Q: The target is an alpha/beta hydrolase fold domain-containing protein from an uncultured Clostridium species.

Target: MPKEKGRNNIIFQIHGGGYIVALCDPYRDTAVKYSQMVGGAEVFSVDYRVAPTNRYPAALEDAVTVYKWILEQGYDSNNIIITGDSAGGNLALATTLYLKDHNIPLPKAVIVFHLGVMQQMIFHQ

Starting minibinder: PKVTVYRGKVQALLELEDDDGNTLLPPPLDPNPKVRARLDDGVVIIEIGPPDYPFPDSEPFDYDTFDLN

Folding the sequences together gives this model.
């Protein structure tokens, strides 16, 4: 079935928010838009543990856990695109370094939106 | 999915569109974003920032990595 091993890219979204904002509606709206793109890309968003209740490396552990879970579902790592904005972009890069250091199959691409670029998309509703 | 990179000959072809044909990435960027792209162990890394984003000048993109001929 196409969902488990499709040729379509899938998107692993790692939301921003300075490591203190949990997954919330503007980020969900972005994920919905990704899922509606032509060709039917599936989007996986991680609701990682944030400060101050949690501290490093909780967010990284959660991102890696979800990435590994995606692989366990049968998705090809060469079809995975990790996206992240602001703090989520830094987490996306850190996640990728972790995958490399632990010889876990790497994603196709990582797209990082630094502070100031994604602010309009998330908060100008 | 395509991403168009506006630096020299580098073009990353990762494009995300909704059902109306609107591009989701990069959705509403400044008209002149600062973009850096590199290839790191087979992974395409694209970093997008506002025009004044302080990307390190001493860490230039690998020019051969951006040539997607």
């Amino acid at each position: 079935m196409p969902k488990e091993k499709g040729r379509n890219n899938i998107i692993f979204q790692i939301h921003g928010g300075g490591y203190i904002v949990a997954l919330c509606d503007p980020y969900r709206d972005t994920a919905v838009k990704y899922s509606q793109m032509v060709g039917g890309a599936e989007v996986f968003s991680v609701d990682y543990r944030v400060a101050p209740t949690n501290r490093y490396p909780a967010a990284l552990e959660d991102a890696v856990t979800v990435y590994k879970w995606i692989l366990e579902q049968g998705y090809d790592s060469n079809n995975i695109i990790i996206t992240g904005d602001s703090a989520g972009g830094n987490l996306a890069l850190a996640t990728t370094l972790y995958l490399k250091d632990h010889n876990i199959p790497l994603p196709k691409a990582v797209i990082v939106f630094h502070l100031g670029v994604m602010q309009q998309m998330i908060f100008h509703q | 999915p395509k991403v168009t990179v506006y630096r020299g000959k580098v073009q990353a072809l990762l494009e995300l569109e909704d059902d109306d044909g609107n591009t989701l990435l990069p959705p509403p960027l400044d008209p002149n974003p600062k973009v850096r792209a590199r290839l790191d162990d087979g992974v395409v890394i694209i970093e997008i920032g506002p025009p004044d984003y302080p990307f390190p000048d001493s860490e230039p993109f690998d020019y051969d990595t951006f040539d997607l001929n």

A: All structures and outcomes here are computed predictions, with no binding measured.

Q: Take E to K at binder position 17, in a strand, and Y to P at loop position 53. What do the original residues touch?

A: That is unknown, as the starting design has no reliable placement on the target. The mutant underperforms it in silico and also lacks a settled position, so contacts offer no explanation.

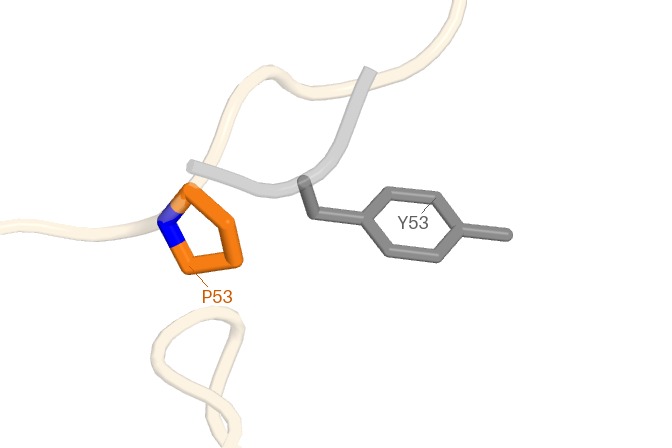
Y to P at position 53, old binder overlaid on the new pose, with the old side chain gray, the new orange, and no target residue (otherwise blue) close enough to draw. Here and below, any dashes link polar atoms that lie close in one sampled model; a bond that most other predictions lack is treated as absent in the text.

Q: What about L to W at position 14, E to F at 17, L to V at 25 and G to E at 42?

A: These are computed to be unfavorable. Placement remains uncertain, leaving the reason unclear.

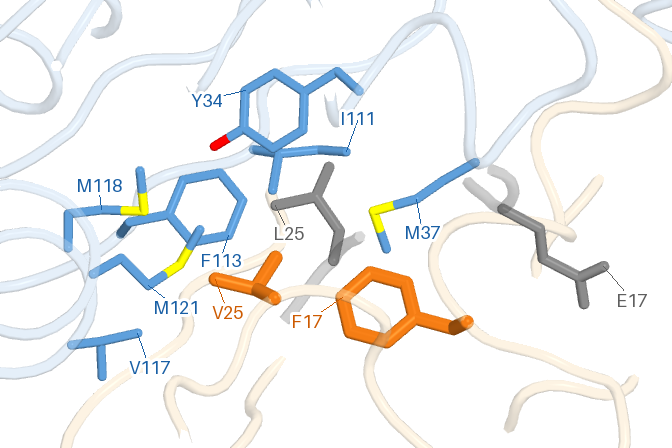
L to V at 25 and E to F at 17, with target residues including M37, I111 and F113.

Q: And V to E at loop position 10, with P to R at 26 and P to F at 28, both in a strand?

A: Predicted affinity rises sharply, and this mutant becomes the baseline. It now docks, with binder F28 against target I122, R26 grazing target M37, and E10 making no lasting contact. Removing two prolines may let the strand form properly, though no change is tested alone.

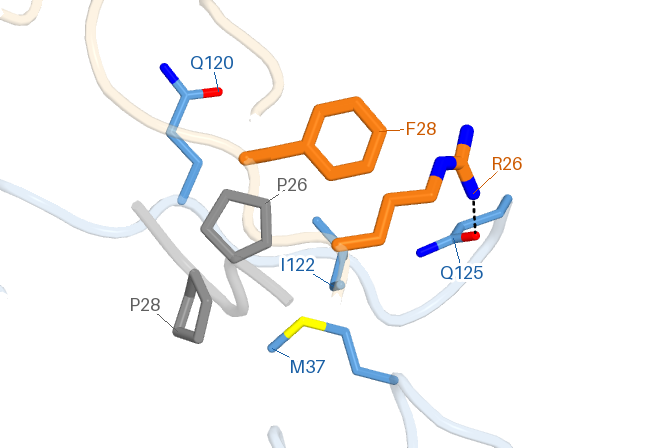
P to F at 28 and P to R at 26, old binder overlaid on the new pose, with target M37 and I122.

Q: Next come K to R at position 2, which has no steady contact, and P to M at 27, which rests on target M37 and F113.

A: This is a better predicted binder and the new baseline. Binder M27 lies against target I111 and F113, while binder L29 leaves F113. R2 still has no steady partner, so methionine fitting that hydrophobic patch is the likelier cause.

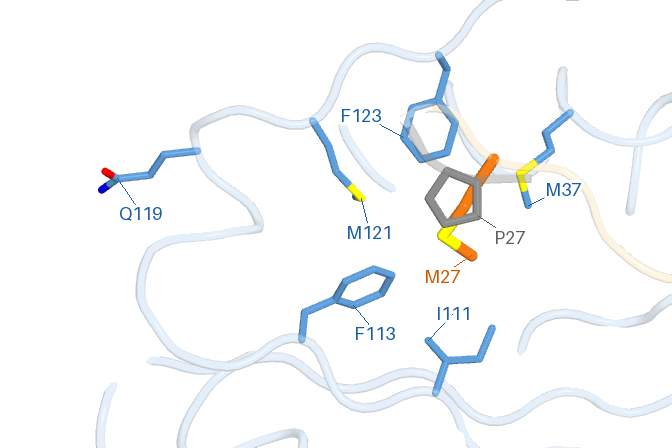
P to M at 27, with target M37, I111 and F113.

Q: Consider L to F at position 25, V to P at 43, V to R at 44 and F to M at 55. Binder L25 touches target M37 and I111, V43 touches target L106, P107 and A109, V44 pairs its backbone with target K108 and V110, and F55 meets target H114.

A: The mutant underperforms badly in silico. Binder R44 keeps the pairing and P43 adds contacts, but F25 loses target M37 and M55 only brushes target H114. Proline may also strain the pairing strand.

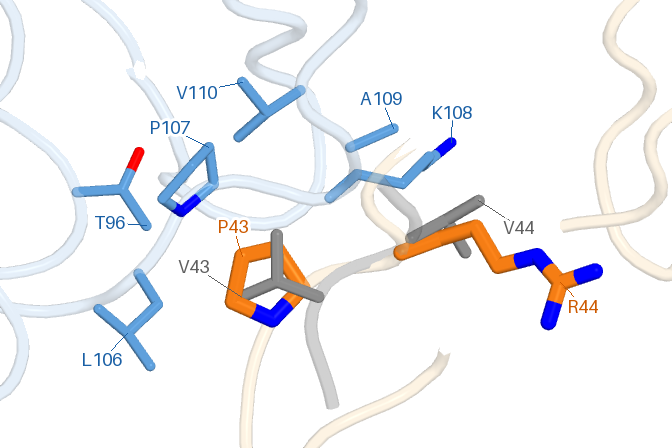
V to P at 43 and V to R at 44, with target L106 through V110.

Q: How about L to R at position 24, F to Y at 28, V to I at 44 and Y to W at 53? Binder L24 contacts target N9 and K108, F28 meets target I122 and H124, V44 pairs as before, and Y53 hydrogen-bonds to target H114.

A: Predicted affinity holds level, and the baseline stays. Binder R24 gains hydrogen bonds to target N78 and N79, perhaps offset by the like charge of target K108. Binder Y28 moves to target F123, I44 keeps the pairing, and W53 trades its hydrogen bond for packing alone, against target H114 and L115.

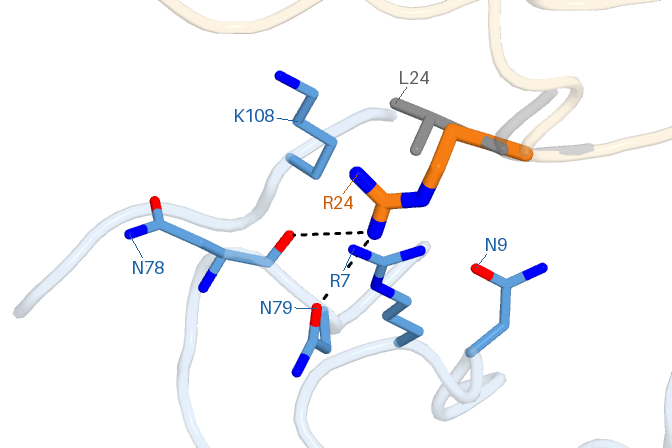
L to R at 24, with target N78, N79 and K108.

Q: Suppose we make L to I at position 24, D to I at 41, V to A at 44 and P to G at 50. Binder L24 and V44 sit as before, D41 forms a salt bridge with target K100, and P50 skims target H114, L115 and V117.

A: This is expected to hurt greatly, and reliable docking is lost. Alanine favors strands less than valine, and glycine may loosen the loop, but the blame cannot be assigned.

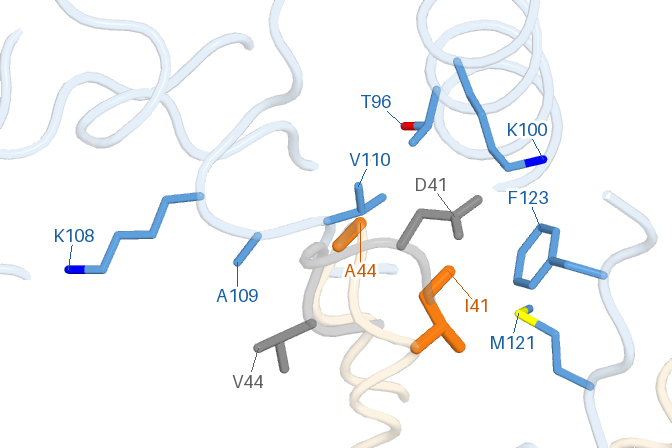
V to A at 44 and D to I at 41, with target K100, K108 and V110.

Q: What of L to F at position 16, which grazes target A109, and T to V at 23, which lacks a steady contact?

A: The pair is computed to be neutral and is not kept. Binder F16 lies against target K108 and A109, apparently adding little, and V23 finds no partner.

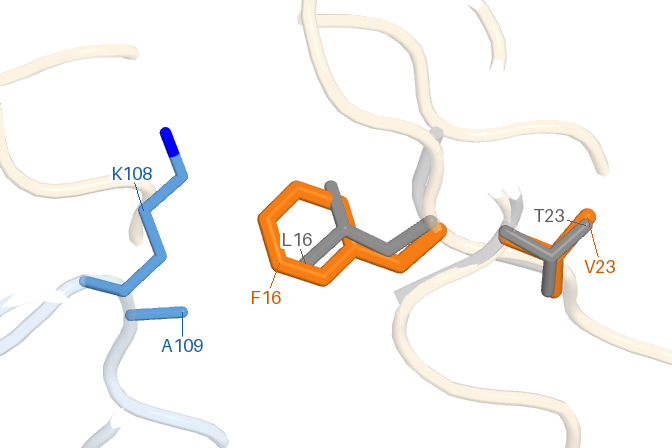
L to F at 16 and T to V at 23, with target K108 and A109.

Q: Try D to F at position 41, the salt-bridge partner of target K100, and F to Y at 55, beside target H114.

A: Predicted affinity is about the same, so the baseline stands. Binder F41 still leans on target K100, and Y55 hydrogen-bonds to target H114. Either the salt bridge is dispensable or the new bond compensates.

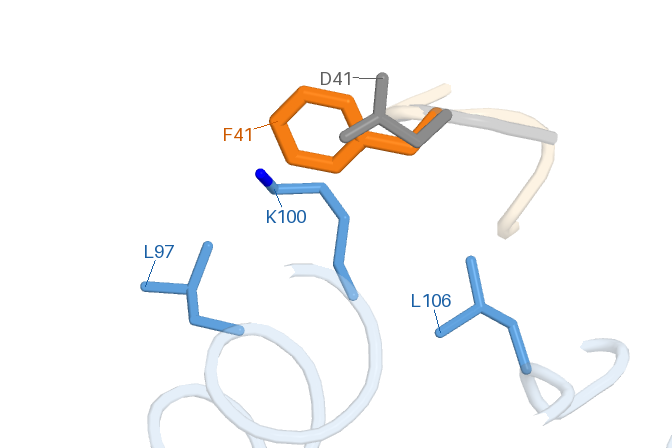
D to F at 41, with target L97, K100 and L106.

Q: Now L to F at position 16 and T to V at 23 return, with I to M at 46 and D to G at 52. Binder I46 pairs with target V110 and V112 and touches I111, while D52 has no stable contact.

A: The mutant outperforms the baseline in silico and replaces it. Binder F16 also reaches target I81, V23 brushes target V38, M46 keeps the same partners, and G52 has none. Since the first two changes were neutral by themselves, the added pair seems to matter, though its contacts do not show why.

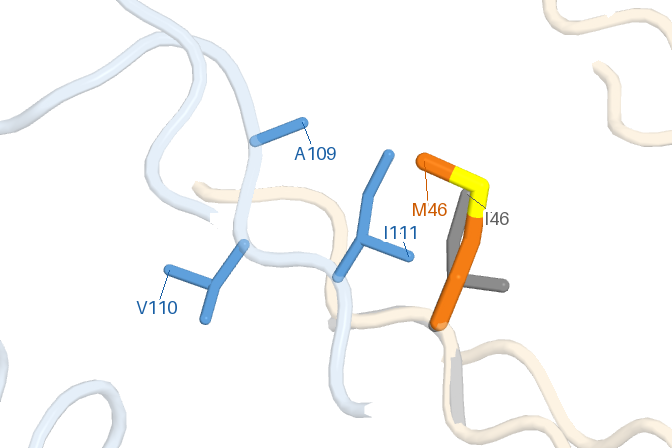
I to M at 46, with target A109, V110 and I111.

Q: What follows from V to A at position 23, D to Y at 41, M to R at 46 and G to H at 49? Binder V23 and G49 lightly touch target V38 and H114 respectively, D41 bridges to target K100, and M46 covers target I111.

A: Predicted affinity falls steeply, with no dependable placement. A charged arginine beside the nonpolar target I111 is one plausible cause.

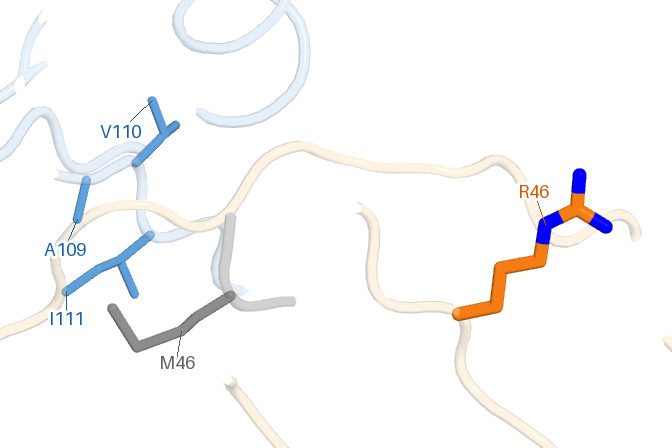
M to R at 46, overlaid on the earlier pose, with target A109, V110 and I111.

Q: Take F to V at position 28, I to N at 48 and F to L at 55. Binder F28 now skims target M121, I48 pairs with target V112 and H114 and touches F113, and F55 rests on target H114.

A: This is a far poorer predicted binder, without a settled position. Polar asparagine probably suits target F113 poorly, and two aromatic rings are gone as well.

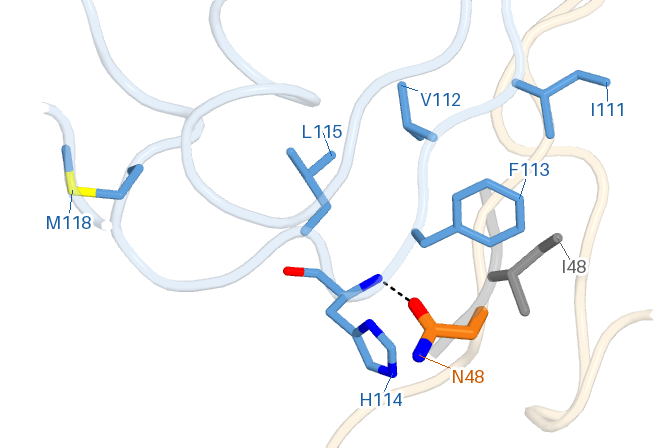
I to N at 48, with target V112, F113 and H114.

Q: And M to W at position 27, V to T at 44, E to I at 47 and I to A at 48? Binder M27 touches target I111 and F113, V44 and I48 pair with the target strand, and E47 hydrogen-bonds to target H114.

A: The set is computed to be strongly unfavorable, and docking becomes uncertain. Tryptophan may crowd the hydrophobic patch while alanine underfills it, and isoleucine cannot make glutamate's hydrogen bond.

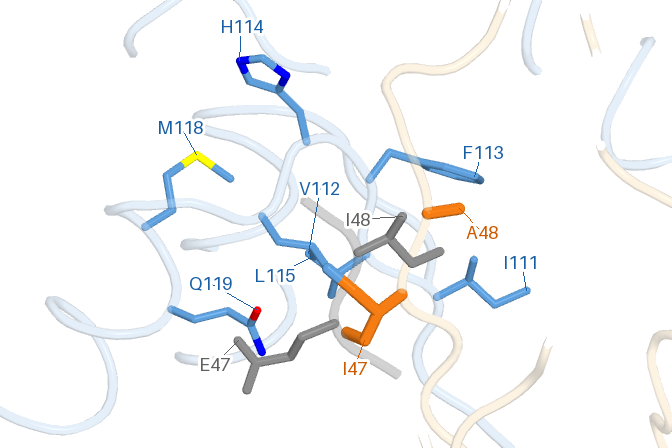
I to A at 48 and E to I at 47, with target F113 and H114.

Q: How do G to Y at position 42, which grazes target K108, and F to L at 55, against target H114, fare?

A: They are expected to hurt severely, leaving no trustworthy pose. The loop may need glycine's small size or flexibility, although leucine at 55 is now shared by two large losses.

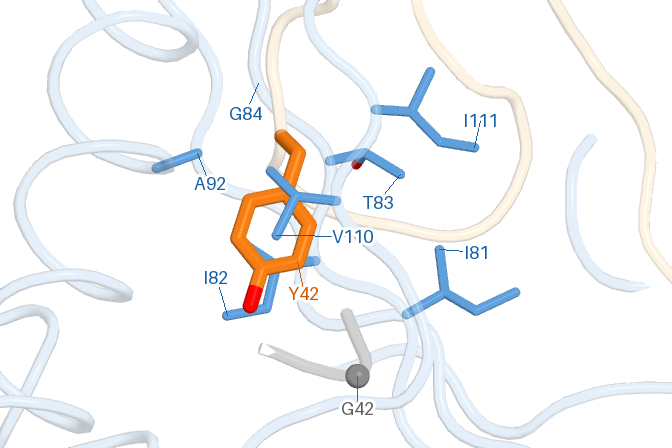
G to Y at 42, overlaid on the earlier pose, with target residues including I81, V110 and I111.

Q: Consider L to Y at position 29, which brushes target M121, and Y to L at 53, which hydrogen-bonds to target H114.

A: The mutant underperforms by a wide margin in silico. Binder Y29 only skims target H114 and Q119, and L53 touches H114 without the bond. Tryptophan was tolerated at 53 without that bond, so the missing ring may matter more.

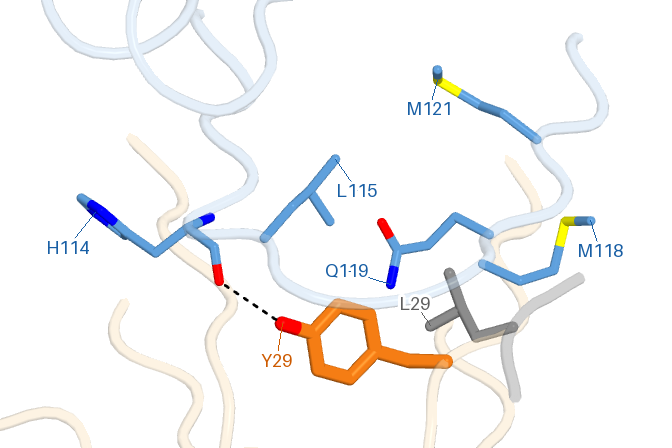
L to Y at 29, with target H114, Q119 and M121.

Q: What about F to I at position 16, R to H at 26, V to A at 44 and E to R at 47? Binder F16 covers target I81, K108 and A109, R26 meets target V38, V44 pairs with the target strand, and E47 bonds to target H114.

A: Predicted affinity falls a long way. The binder shifts, with H26 bonding to target I122 and H124. Binder A44 stays paired, but I16 makes only glancing contacts, R47 loses the bond, and M27 leaves target I111, which together may outweigh the gains.

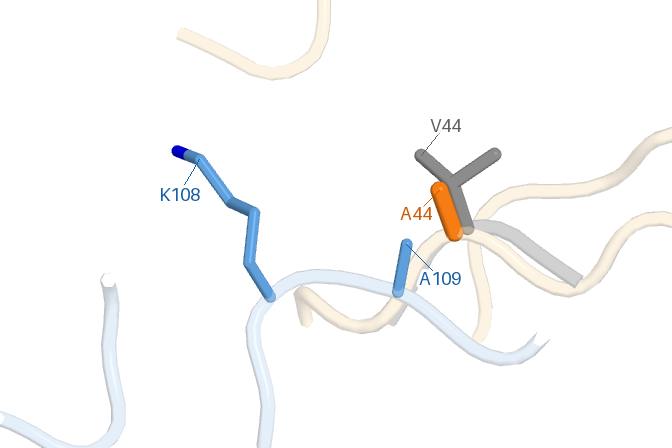
V to A at 44, with target K108 and A109.

Q: Next are F to A at position 28, V to T at 44, M to F at 46 and G to V at 49. Binder F28 and G49 graze target M121 and H114 respectively, while V44 and M46 pair with the target strand.

A: This is a much poorer predicted binder, again shifted. Binder A28 bonds to the backbone of target Q119, V49 meets target H114, and F46 keeps its partners. However, T44 loses its bond to target K108 and M27 leaves target I111, suggesting a disturbed fit along the strand.

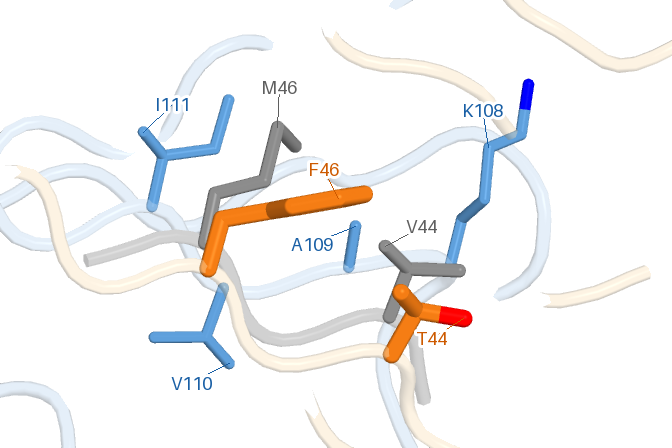
M to F at 46 and V to T at 44, with target K108 through I111.

Q: And F to L at position 16, R to P at 26, I to V at 48 and P to E at 54? Binder F16 covers target I81, K108 and A109, R26 meets target V38, I48 touches target F113, and P54 has no steady partner.

A: These are computed to be unfavorable. Binder V48 stays paired and adds target V117, while E54 remains free. Binder L16 and P26 only brush target A109 and M37 respectively, so thinner packing may be responsible.

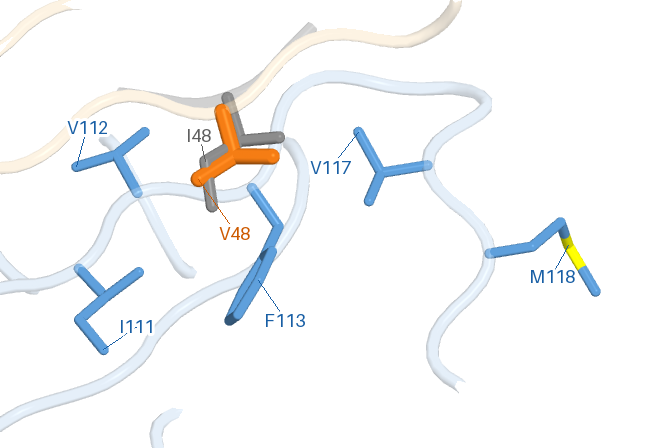
I to V at 48, with target F113 and V117.

Q: Which design comes out best?

A: The baseline carrying binder R2, E10, F16, V23, R26, M27, F28, M46 and G52, a far better predicted binder than the start, with a confidently modelled interface.

Final design: PRVTVYRGKEQALLEFEDDDGNVLLRMFLDPNPKVRARLDDGVVIMEIGPPGYPFPDSEPFDYDTFDLN

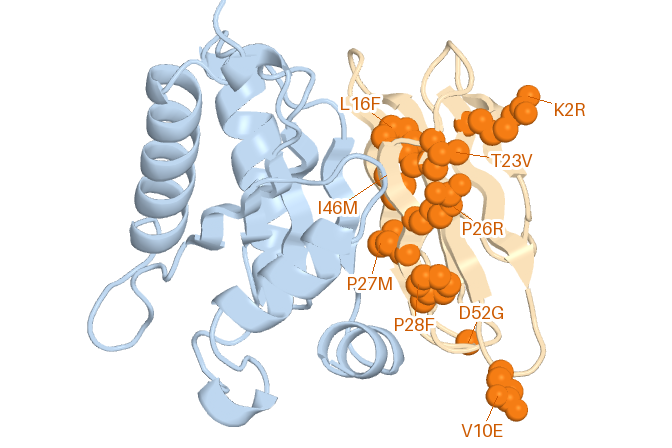
The final complex, target pale blue and binder pale orange, with side chains that differ from the start as orange spheres.

Q: What does this target want from a binder?

A: The predictions favor a strand whose positions 44, 46 and 48 pair with the backbone of target K108 through H114, with valine or isoleucine at 44, methionine or isoleucine at 46, and isoleucine at 48. They favor nonpolar side chains around it: binder F16 by target I81 and A109, and M27 on target I111 and F113. Target H114 seems to suit binder E47 and aromatic rings at 53 and 55, while the salt bridge from binder D41 appears replaceable.

They disfavor proline at binder positions 26 to 28 and 43, small or polar residues at 44 and 48, charge at 46, and bulk at 42. Since every mutant combines changes, each preference is an inference.